An exposed methionine, set among aspartate-rich strands and loops, marks the site on a Rieske domain-containing protein that a 71-residue helical minibinder is modelled to cover. All structures and binding outcomes described here are computed, and none comes from an assay.

Target sequence: MSEWVKVADAGDVAEGEINSYTVGTRMVAVANVDGDLQAFDDTCTHQGCSLSEGDLDGTIVECPCHGGRYDVMTGEVVGGPPPEPVDVFDVVEEDGELRILTRDDD

Starting binder sequence: SLPKVMAILRLMVRKSREAIARGEFSEKVIKELVEEAERRFKREGVDEEIARLWLRKLENYLKFHLRRAQQ

The two are predicted to dock like this:
């Protein structure tokens, strides 16, 4: 059963930043790209490094460990060693809150 | 619905990359891709609130890349 979960107050993720949050059993990264929020698994599919600790360049996040690169909107691998995409999540800022929609497989 | 949303978004992104490679990426192409994504979301029964969210994200994503291509 999916549900919206408050993870922070609105504005917790500034333009060009990535933060991570616990959502159910998953760590979820939230990136702010030109004022637009994108949410994806924080765990790199290569060897499990935290993507929120890496670098955000426009719409691309780069894993800090081995330079795996993902598109933040689609979760697709766009460079480096990761073998699979990361899962993506619905995210909104509404009523002063940052909220992430849990996935049915949580 | 999220797998259907992602399949549609990935298709729109691929089309935008092709247009960029041909030198044909423009505001008009963005509008066409967002409208096509909207039609596909409706056809697949994507929830209206979720569709609105992802259409906005797609549009902003494509505009970001248009600005980058014009530099």
């Amino acid at each position: 059963m999916s549900e919206w979960v408050k993870v922070a107050d609105a504005g917790d993720v500034a333009e060009g930043e990535i933060n991570s949050y616990t959502v159910g059993t998953r760590m979820v990264a939230v990136a702010n790209v030109d004022g637009d929020l994108q949410a994806f698994d924080d765990t790199c599919t290569h060897q499990g490094c935290s993507l929120s600790e890496g670098d955000l360049d426009g719409t691309i996040v780069e894993c800090p460990c081995h330079g795996g690169r993902y598109d933040v909107m689609t979760g697709e691998v766009v460079g480096g060693p990761p073998p699979e995409p990361v899962d993506v999540f619905d995210v909104v800022e509404e009523d002063g809150e940052l909220r992430i929609l849990t996935r049915d497989d949580d | 619905s999220l797998p259907k949303v992602m399949a549609i978004l990935r298709l729109m992104v691929r089309k935008s990359r092709e247009a960029i490679a041909r030198g044909e990426f423009s505001e008009k192409v963005i509008k066409e891709l967002v409208e096509e994504a909207e039609r596909r979301f409706k056809r697949e029964g994507v929830d209206e609130e979720i569709a609105r969210l992802w259409l906005r994200k797609l549009e902003n994503y494509l505009k970001f890349h248009l600005r980058r291509a014009q530099q």

In the starting model, binder helix 3 runs across the site and places Tyr61 against that methionine, target Met73, while helix 1 lies on target Thr74, Glu76 and Val88. Each mutant is made from the parent, meaning the best design so far, and compared with it. All changes are in the binder.

## Mutant 1

Arg56 to Lys is paired with Ala69 to Leu in helix 3. Arg56 only grazes target Asp36, and Ala69 has no stable target contact. The pair is predicted to favor binding, and this mutant becomes the parent. Neither new residue holds a contact, but binder Leu9 now rests on target Met73, so the benefit may be indirect.

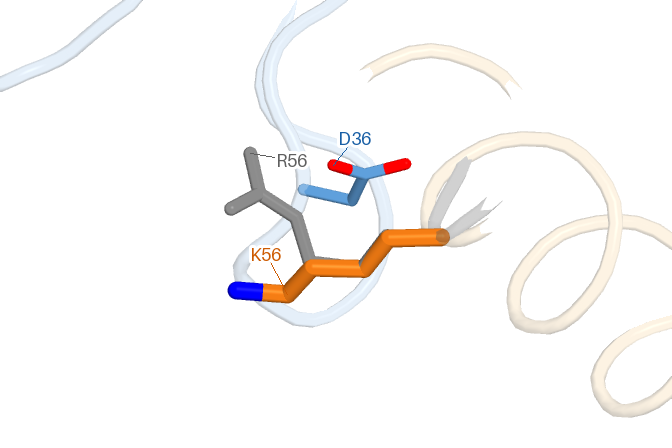
Arg56 to Lys beside target Asp36, with the old side chain in gray, the new one in orange and the target residue in blue. Throughout, dashed lines are the polar contacts of just the one model drawn; some don't hold up in repeat predictions, and the text doesn't count them.

## Mutant 2

Glu27 to Pro and Lys28 to Glu alter two helix 2 residues that lie clear of the target. The mutant should bind about as well as the parent, which is kept. Both replacements also stay out of the interface, consistent with the neutral result.

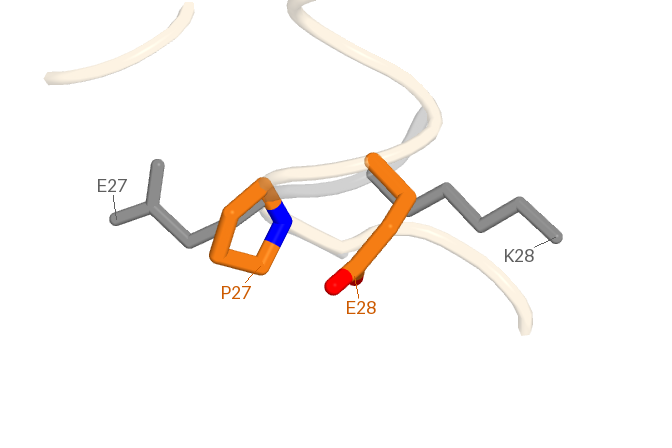
Glu27 to Pro and Lys28 to Glu, with no target residue near enough to draw.

## Mutant 3

Here Pro3 to His in helix 1 and Leu53 to Trp in helix 3 are examined. Pro3 has no lasting contact, whereas Leu53 lies against target Asp90 and Val92. Predicted binding is greatly diminished, and the parent stays. Trp53 keeps both contacts and adds target Val91, but binder Leu2, Leu9 and Asn60 lose their packing. The bulky indole may shift the binder, although His3 could also contribute.

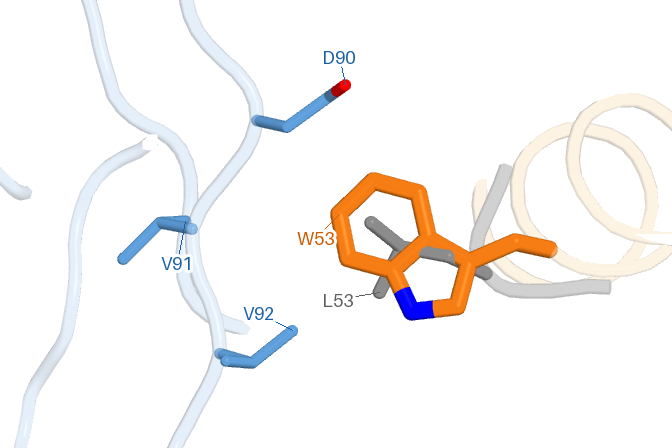
Leu53 to Trp with target Asp90, Val91 and Val92.

## Mutant 4

Ile50 to Lys and Tyr61 to Ser both fall in helix 3. Ile50 brushes target Trp4 and Asp90, while Tyr61 contacts target Thr59, Asp71 and Met73 and hydrogen-bonds to Asp71. What the pair produces is far weaker predicted binding, and it is discarded. The binder can no longer be placed reliably. Serine is probably too short to replace either the ring or its distant hydroxyl, though the effect of Lys50 cannot be separated.

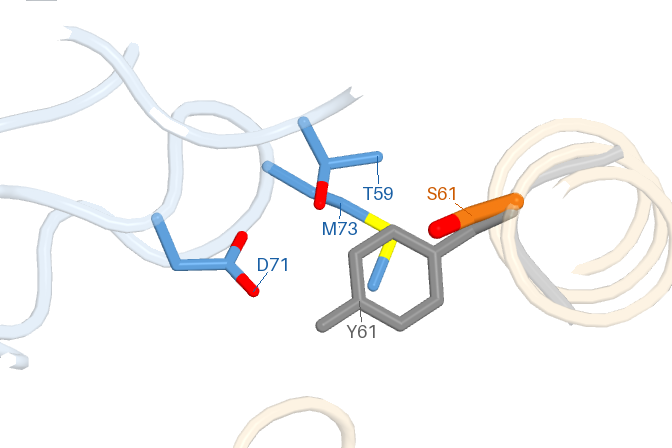
Tyr61 to Ser with target Thr59, Asp71 and Met73.

## Mutant 5

Leu2 to Asn, in the N-terminal loop, accompanies Glu27 to Pro. Leu2 leans on target Val88, and Glu27 is outside the interface. The prediction places this mutant far above the parent, which it replaces.

Asn2 has no stable contact, but binder Ser1 now forms a backbone-to-backbone hydrogen bond with target Val88 and also hydrogen-bonds to target Asp90. Binder Val13 settles on target Thr74 as binder Leu9 leaves target Met73. Because Pro27 brings no evident gain in mutant 2, Asn2 is the likelier cause: removing the leucine may free the terminus to pair with the target backbone.

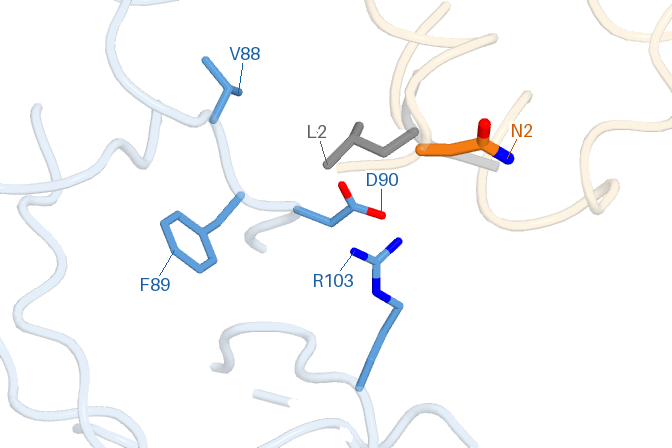
Leu2 to Asn with target Val88, Phe89, Asp90 and Arg103.

## Mutant 6

Arg10 to Thr is combined with Tyr61 to Asn. Arg10, in helix 1, lies along target Thr74 and Glu76 and hydrogen-bonds to the Thr74 backbone, while Tyr61 covers target Thr59, Asp71 and Met73. With these changes, the binder is expected to bind far less tightly, so the parent stands. No dependable binding mode emerges, plausibly because two short side chains cannot span the gaps that arginine and tyrosine fill.

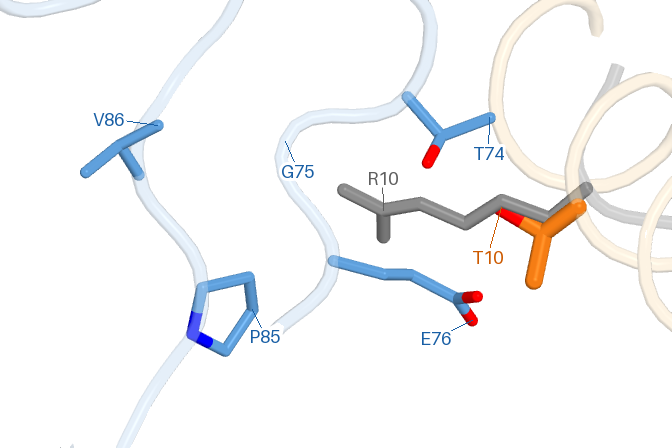
Arg10 to Thr with target Thr74, Gly75, Glu76, Pro85 and Val86.

## Mutant 7

Val13 to Leu enlarges a helix 1 residue touching target Thr74, and Arg68 to Tyr replaces the helix 3 salt-bridge partner of target Asp57. The pair disfavors binding in the model and is dropped. Leu13 reaches both target Met73 and Thr74, but binder Met6 loses its contact with the latter, and Tyr68 finds no partner. The missing charge pair may outweigh the added packing.

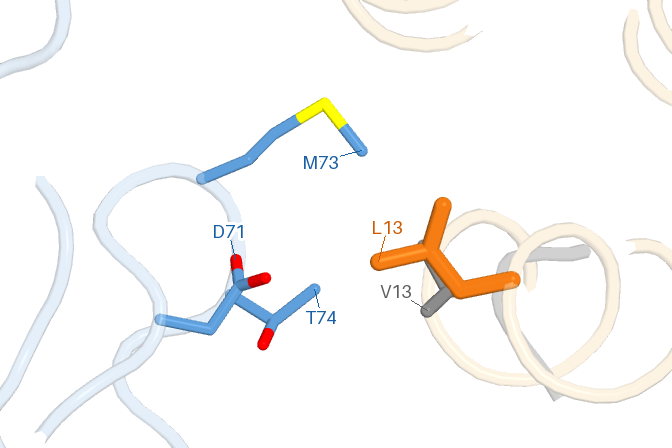
Val13 to Leu with target Asp71, Met73 and Thr74.

## Mutant 8

Trp54 to Ala and Lys57 to Phe sit one turn apart in helix 3. Trp54 rests on target Val88 and Asp90 and hydrogen-bonds to the latter. Lys57 forms a salt bridge with target Asp36, hydrogen-bonds to the target backbone at Leu37 and Val91, and lies against Val91. The mutant should bind much less tightly than the parent and is not kept. Its placement is uncertain, probably because alanine leaves a gap and neither new side chain can donate a hydrogen bond.

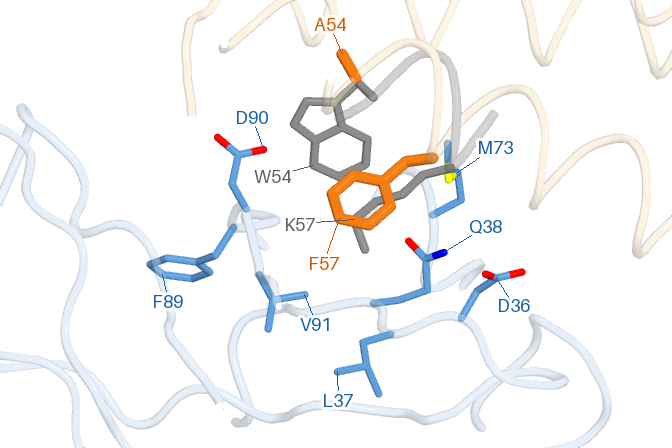
Trp54 to Ala and Lys57 to Phe among target residues including Asp36, Leu37, Asp90 and Val91.

## Mutant 9

Here Val13 to Tyr and Arg68 to Thr are examined, at positions that respectively touch target Thr74 and pair with target Asp57. Computed binding is sharply diminished, leaving the parent in place. Neither new residue engages the target. Binder Trp54 leaves target Val88, while binder Leu53 and Leu58 pick up target Asp90 and Met73, respectively. This rearranged packing apparently cannot make up for the lost contacts.

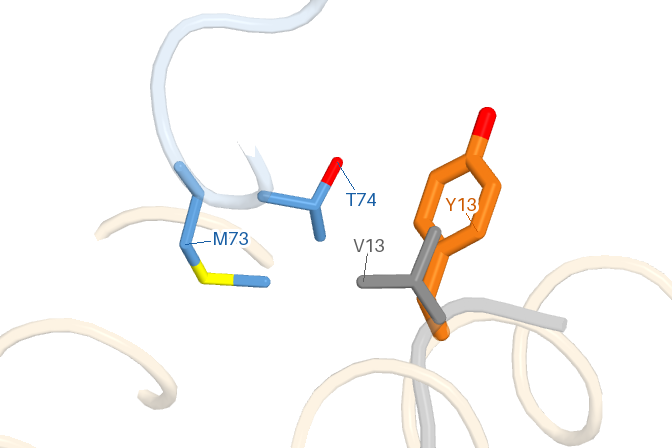
Val13 to Tyr with target Met73 and Thr74.

## Mutant 10

Ile50 to Ser comes with Phe64 to Gln in helix 3. Ile50 skims target Trp4, Asp90 and Leu101, whereas Phe64 spreads over target Val33, Asp34, Gly58 and Thr59. The pair produces much weaker modelled binding and is set aside. Gln64 retains only target Val33, Ser50 has no contact, and binder Lys57 no longer lies against target Val91. A flexible amide is probably a poor substitute for the broad ring, though Ser50 may share responsibility.

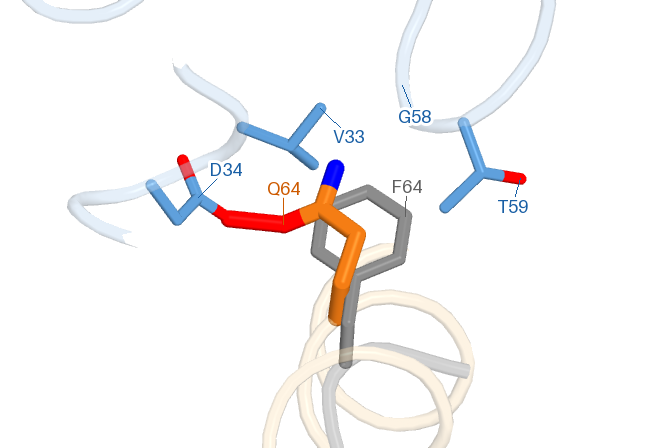
Phe64 to Gln with target Val33, Asp34, Gly58 and Thr59.

## Mutant 11

Lys56 to Asp and Asn60 to Lys alter successive turns of helix 3. Lys56 has no stable contact, and Asn60 touches target Asp36. The computation ranks the mutant below the parent, which is retained. Lys60 still touches target Asp36 but forms no salt bridge, while Asp56 brings a negative charge close to the same carboxylate. Repulsion is the likely cost.

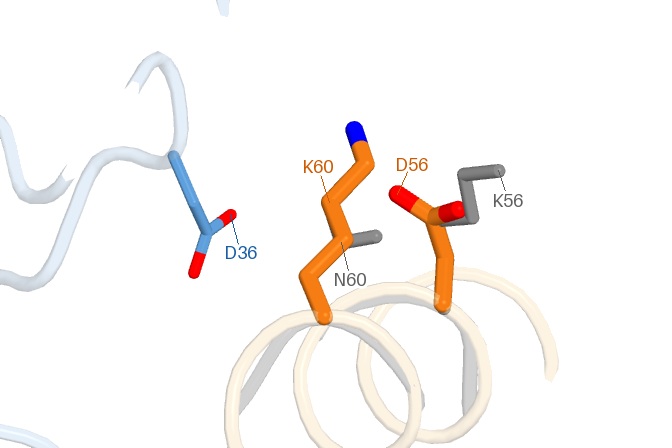
Lys56 to Asp and Asn60 to Lys beside target Asp36.

## Mutant 12

Ser1 to Ile is joined by Lys57 to Phe. Ser1 hydrogen-bonds to target Val88 and Asp90, and Lys57 links target Asp36, Leu37 and Val91. With both changes, the binder is expected to bind far more weakly, and neither is kept. The model finds no reliable arrangement. Mutant 8 shares both Phe57 and this result, which suggests that the lysine's ammonium group matters, although neither mutant isolates it.

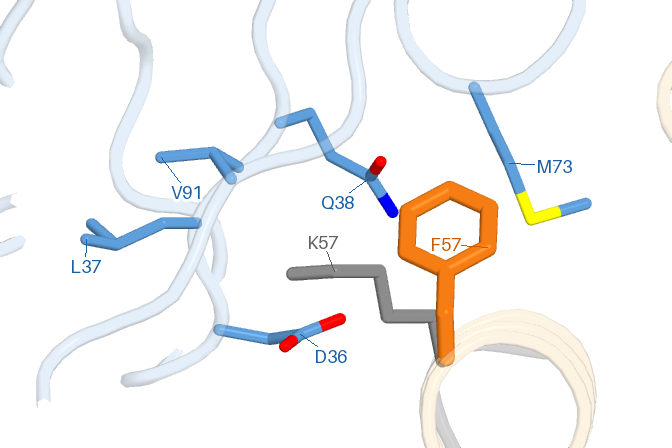
Lys57 to Phe, overlaid on the parent's pose, with target Asp36, Leu37, Gln38, Met73 and Val91.

## Mutant 13

Ser1 to Gln alters the terminus bonded to target Val88 and Asp90, and Arg67 to Gly replaces the helix 3 salt-bridge partner of target Asp34. Together they are predicted to disfavor binding, so the parent remains. Gln1 keeps the bond to target Asp90 but not the backbone pairing, and Gly67 makes no contact. Either loss could matter, and glycine may also loosen the helix.

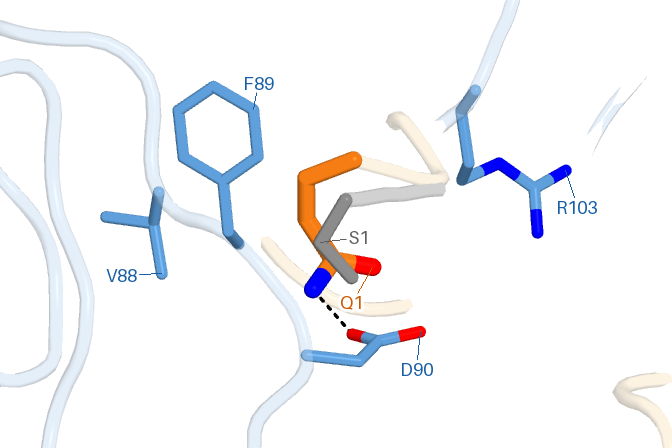
Ser1 to Gln with target Val88, Phe89, Asp90 and Arg103.

## Mutant 14

Met6 to Ser and Arg10 to His both lie in helix 1. Met6 spans target Thr74 and Val88, while Arg10 contacts target Thr74 and Glu76. This mutant should bind far less tightly than the parent and is discarded. His10 preserves both contacts, including the backbone hydrogen bond, but Ser6 makes none, and binder Ser1 loses its bond to target Asp90. The missing methionine packing is a plausible cause, though His10 may contribute.

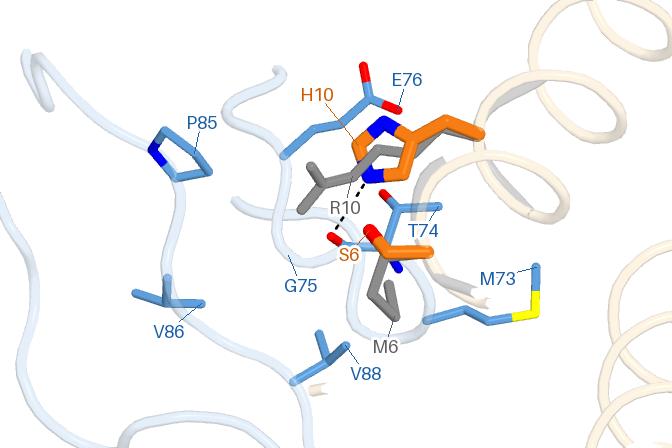
Met6 to Ser and Arg10 to His among target residues including Thr74, Glu76 and Val88.

## Mutant 15

Here Pro27 to Glu, a reversion outside the interface, is examined with Arg67 to Lys, at the salt bridge to target Asp34. Predicted binding is essentially unaffected, and the parent is kept. Glu27 stays clear of the target and Lys67 maintains the salt bridge, suggesting that either positive side chain serves.

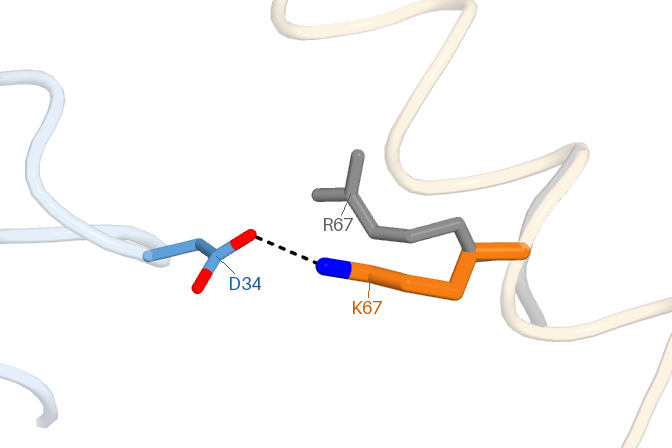
Arg67 to Lys beside target Asp34.

## Mutant 16

Ile50 to Asn is paired with His65 to Arg in helix 3. Ile50 lightly contacts target Trp4, Asp90 and Leu101, and His65 sits against target Thr59 and hydrogen-bonds to it. What results is far weaker computed binding, and the mutant is dropped. With no trustworthy placement, the new contacts are unknown. Arginine may be too long for the histidine's position, or asparagine may weaken the helix.

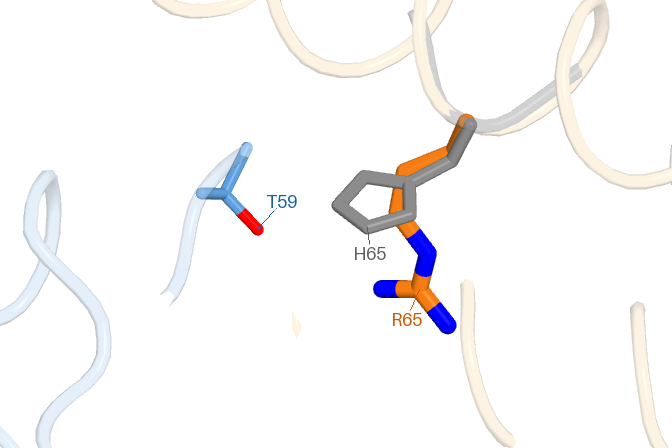
His65 to Arg, overlaid on the parent's pose, beside target Thr59.

## Mutant 17

Arg17 to Lys in helix 1 accompanies Ile50 to Ala. Both old residues make only glancing contacts, Arg17 with target Asp71 and Ile50 with target Trp4, Asp90 and Leu101. The prediction puts the mutant about level with the parent, which stays. Lys17 grazes target Val78, Ala50 grazes target Asp90, and binder Leu53 gains packing on that aspartate. Binder Met6 and Val13 leave target Thr74, and binder Lys57 loses its packing against target Val91, so these contacts appear replaceable, as does the isoleucine.

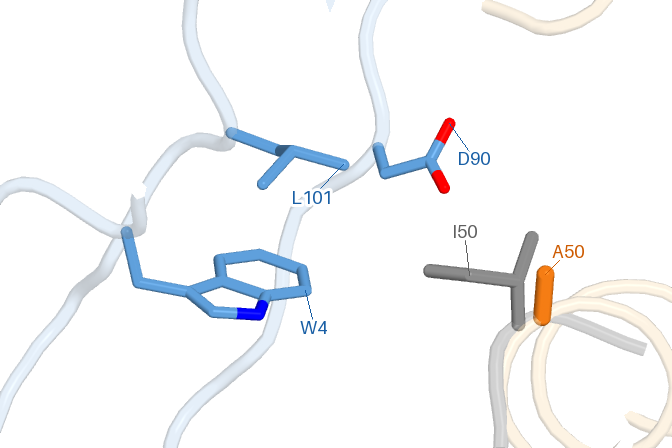
Ile50 to Ala with target Trp4, Asp90 and Leu101.

## Mutant 18

Val13 to His and Asn60 to Tyr replace residues resting on target Thr74 and Asp36, respectively. With these changes, the binder is expected to bind much less tightly, and the parent is retained. The complex has no well-defined geometry. Rings may crowd positions that suit compact side chains, but no contacts are available to confirm this.

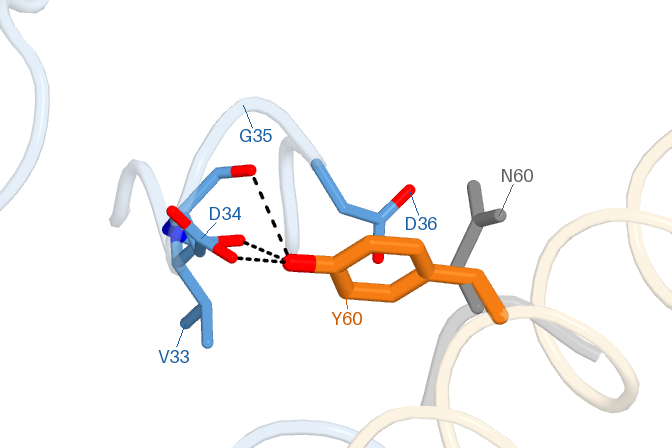
Asn60 to Tyr with target Val33, Asp34, Gly35 and Asp36.

## Mutant 19

Arg10 to Val and Arg68 to His replace two arginines, the first contacting target Thr74 and Glu76 and the second paired with target Asp57. The pair disfavors modelled binding and is not adopted. Val10 keeps the packing but loses the hydrogen bond to the target Thr74 backbone, and His68 merely brushes target Asp34. Losing these polar links, along with positive charge facing an acidic surface, probably explains the decline.

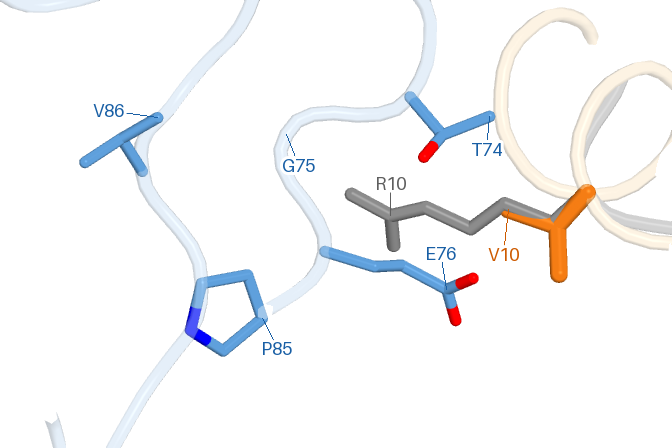
Arg10 to Val with target Thr74, Gly75, Glu76, Pro85 and Val86.

## Final design and target preferences

Mutant 5 is the best design overall, with predicted binding far better than that of the starting design and a confidently modelled interface. It carries Leu2 to Asn, Glu27 to Pro, Arg56 to Lys and Ala69 to Leu, none of which makes a stable target contact itself.

Final binder sequence: SNPKVMAILRLMVRKSREAIARGEFSPKVIKELVEEAERRFKREGVDEEIARLWLKKLENYLKFHLRRLQQ

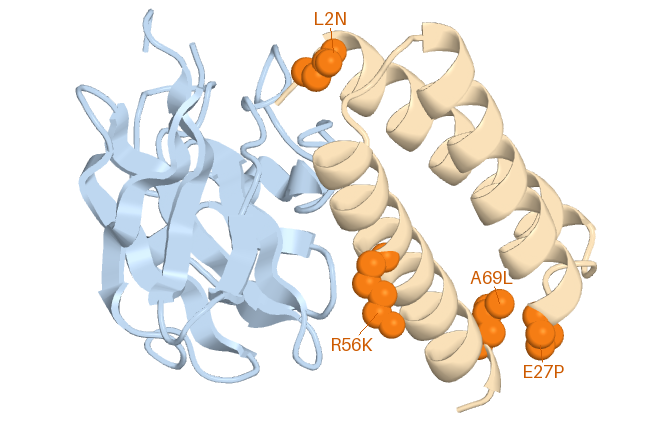
The final complex, with the target in pale blue, the binder in pale orange and the side chains that differ from the start as orange spheres.

The predictions favor an interface carried by binder helix 3, with aromatic side chains at three places: Trp54 on target Val88 and Asp90, Tyr61 on target Thr59, Asp71 and Met73, and Phe64 over target Val33, Asp34, Gly58 and Thr59. They also favor Lys57 bridging target Asp36 and the nearby backbone, His65 bonded to target Thr59, and positive residues at binder positions 67 and 68 facing target Asp34 and Asp57. Lysine appears to serve as well as arginine at 67. Binder Met6 and Arg10 add packing and a hydrogen bond around target Thr74, and binder Ser1, followed by asparagine in place of leucine, pairs with the backbone of target Val88.

The predictions disfavor shrinking the aromatic residues, removing the salt bridges, placing an acid near target Asp36, and introducing rings at binder positions 13, 53, 57 or 60. Binder position 27 accepts proline or glutamate. Position 50 accepts alanine, while its polar replacements occur only in mutants that also alter a major contact and fare far worse. Because every mutant carries two changes, these preferences for individual positions remain inferences.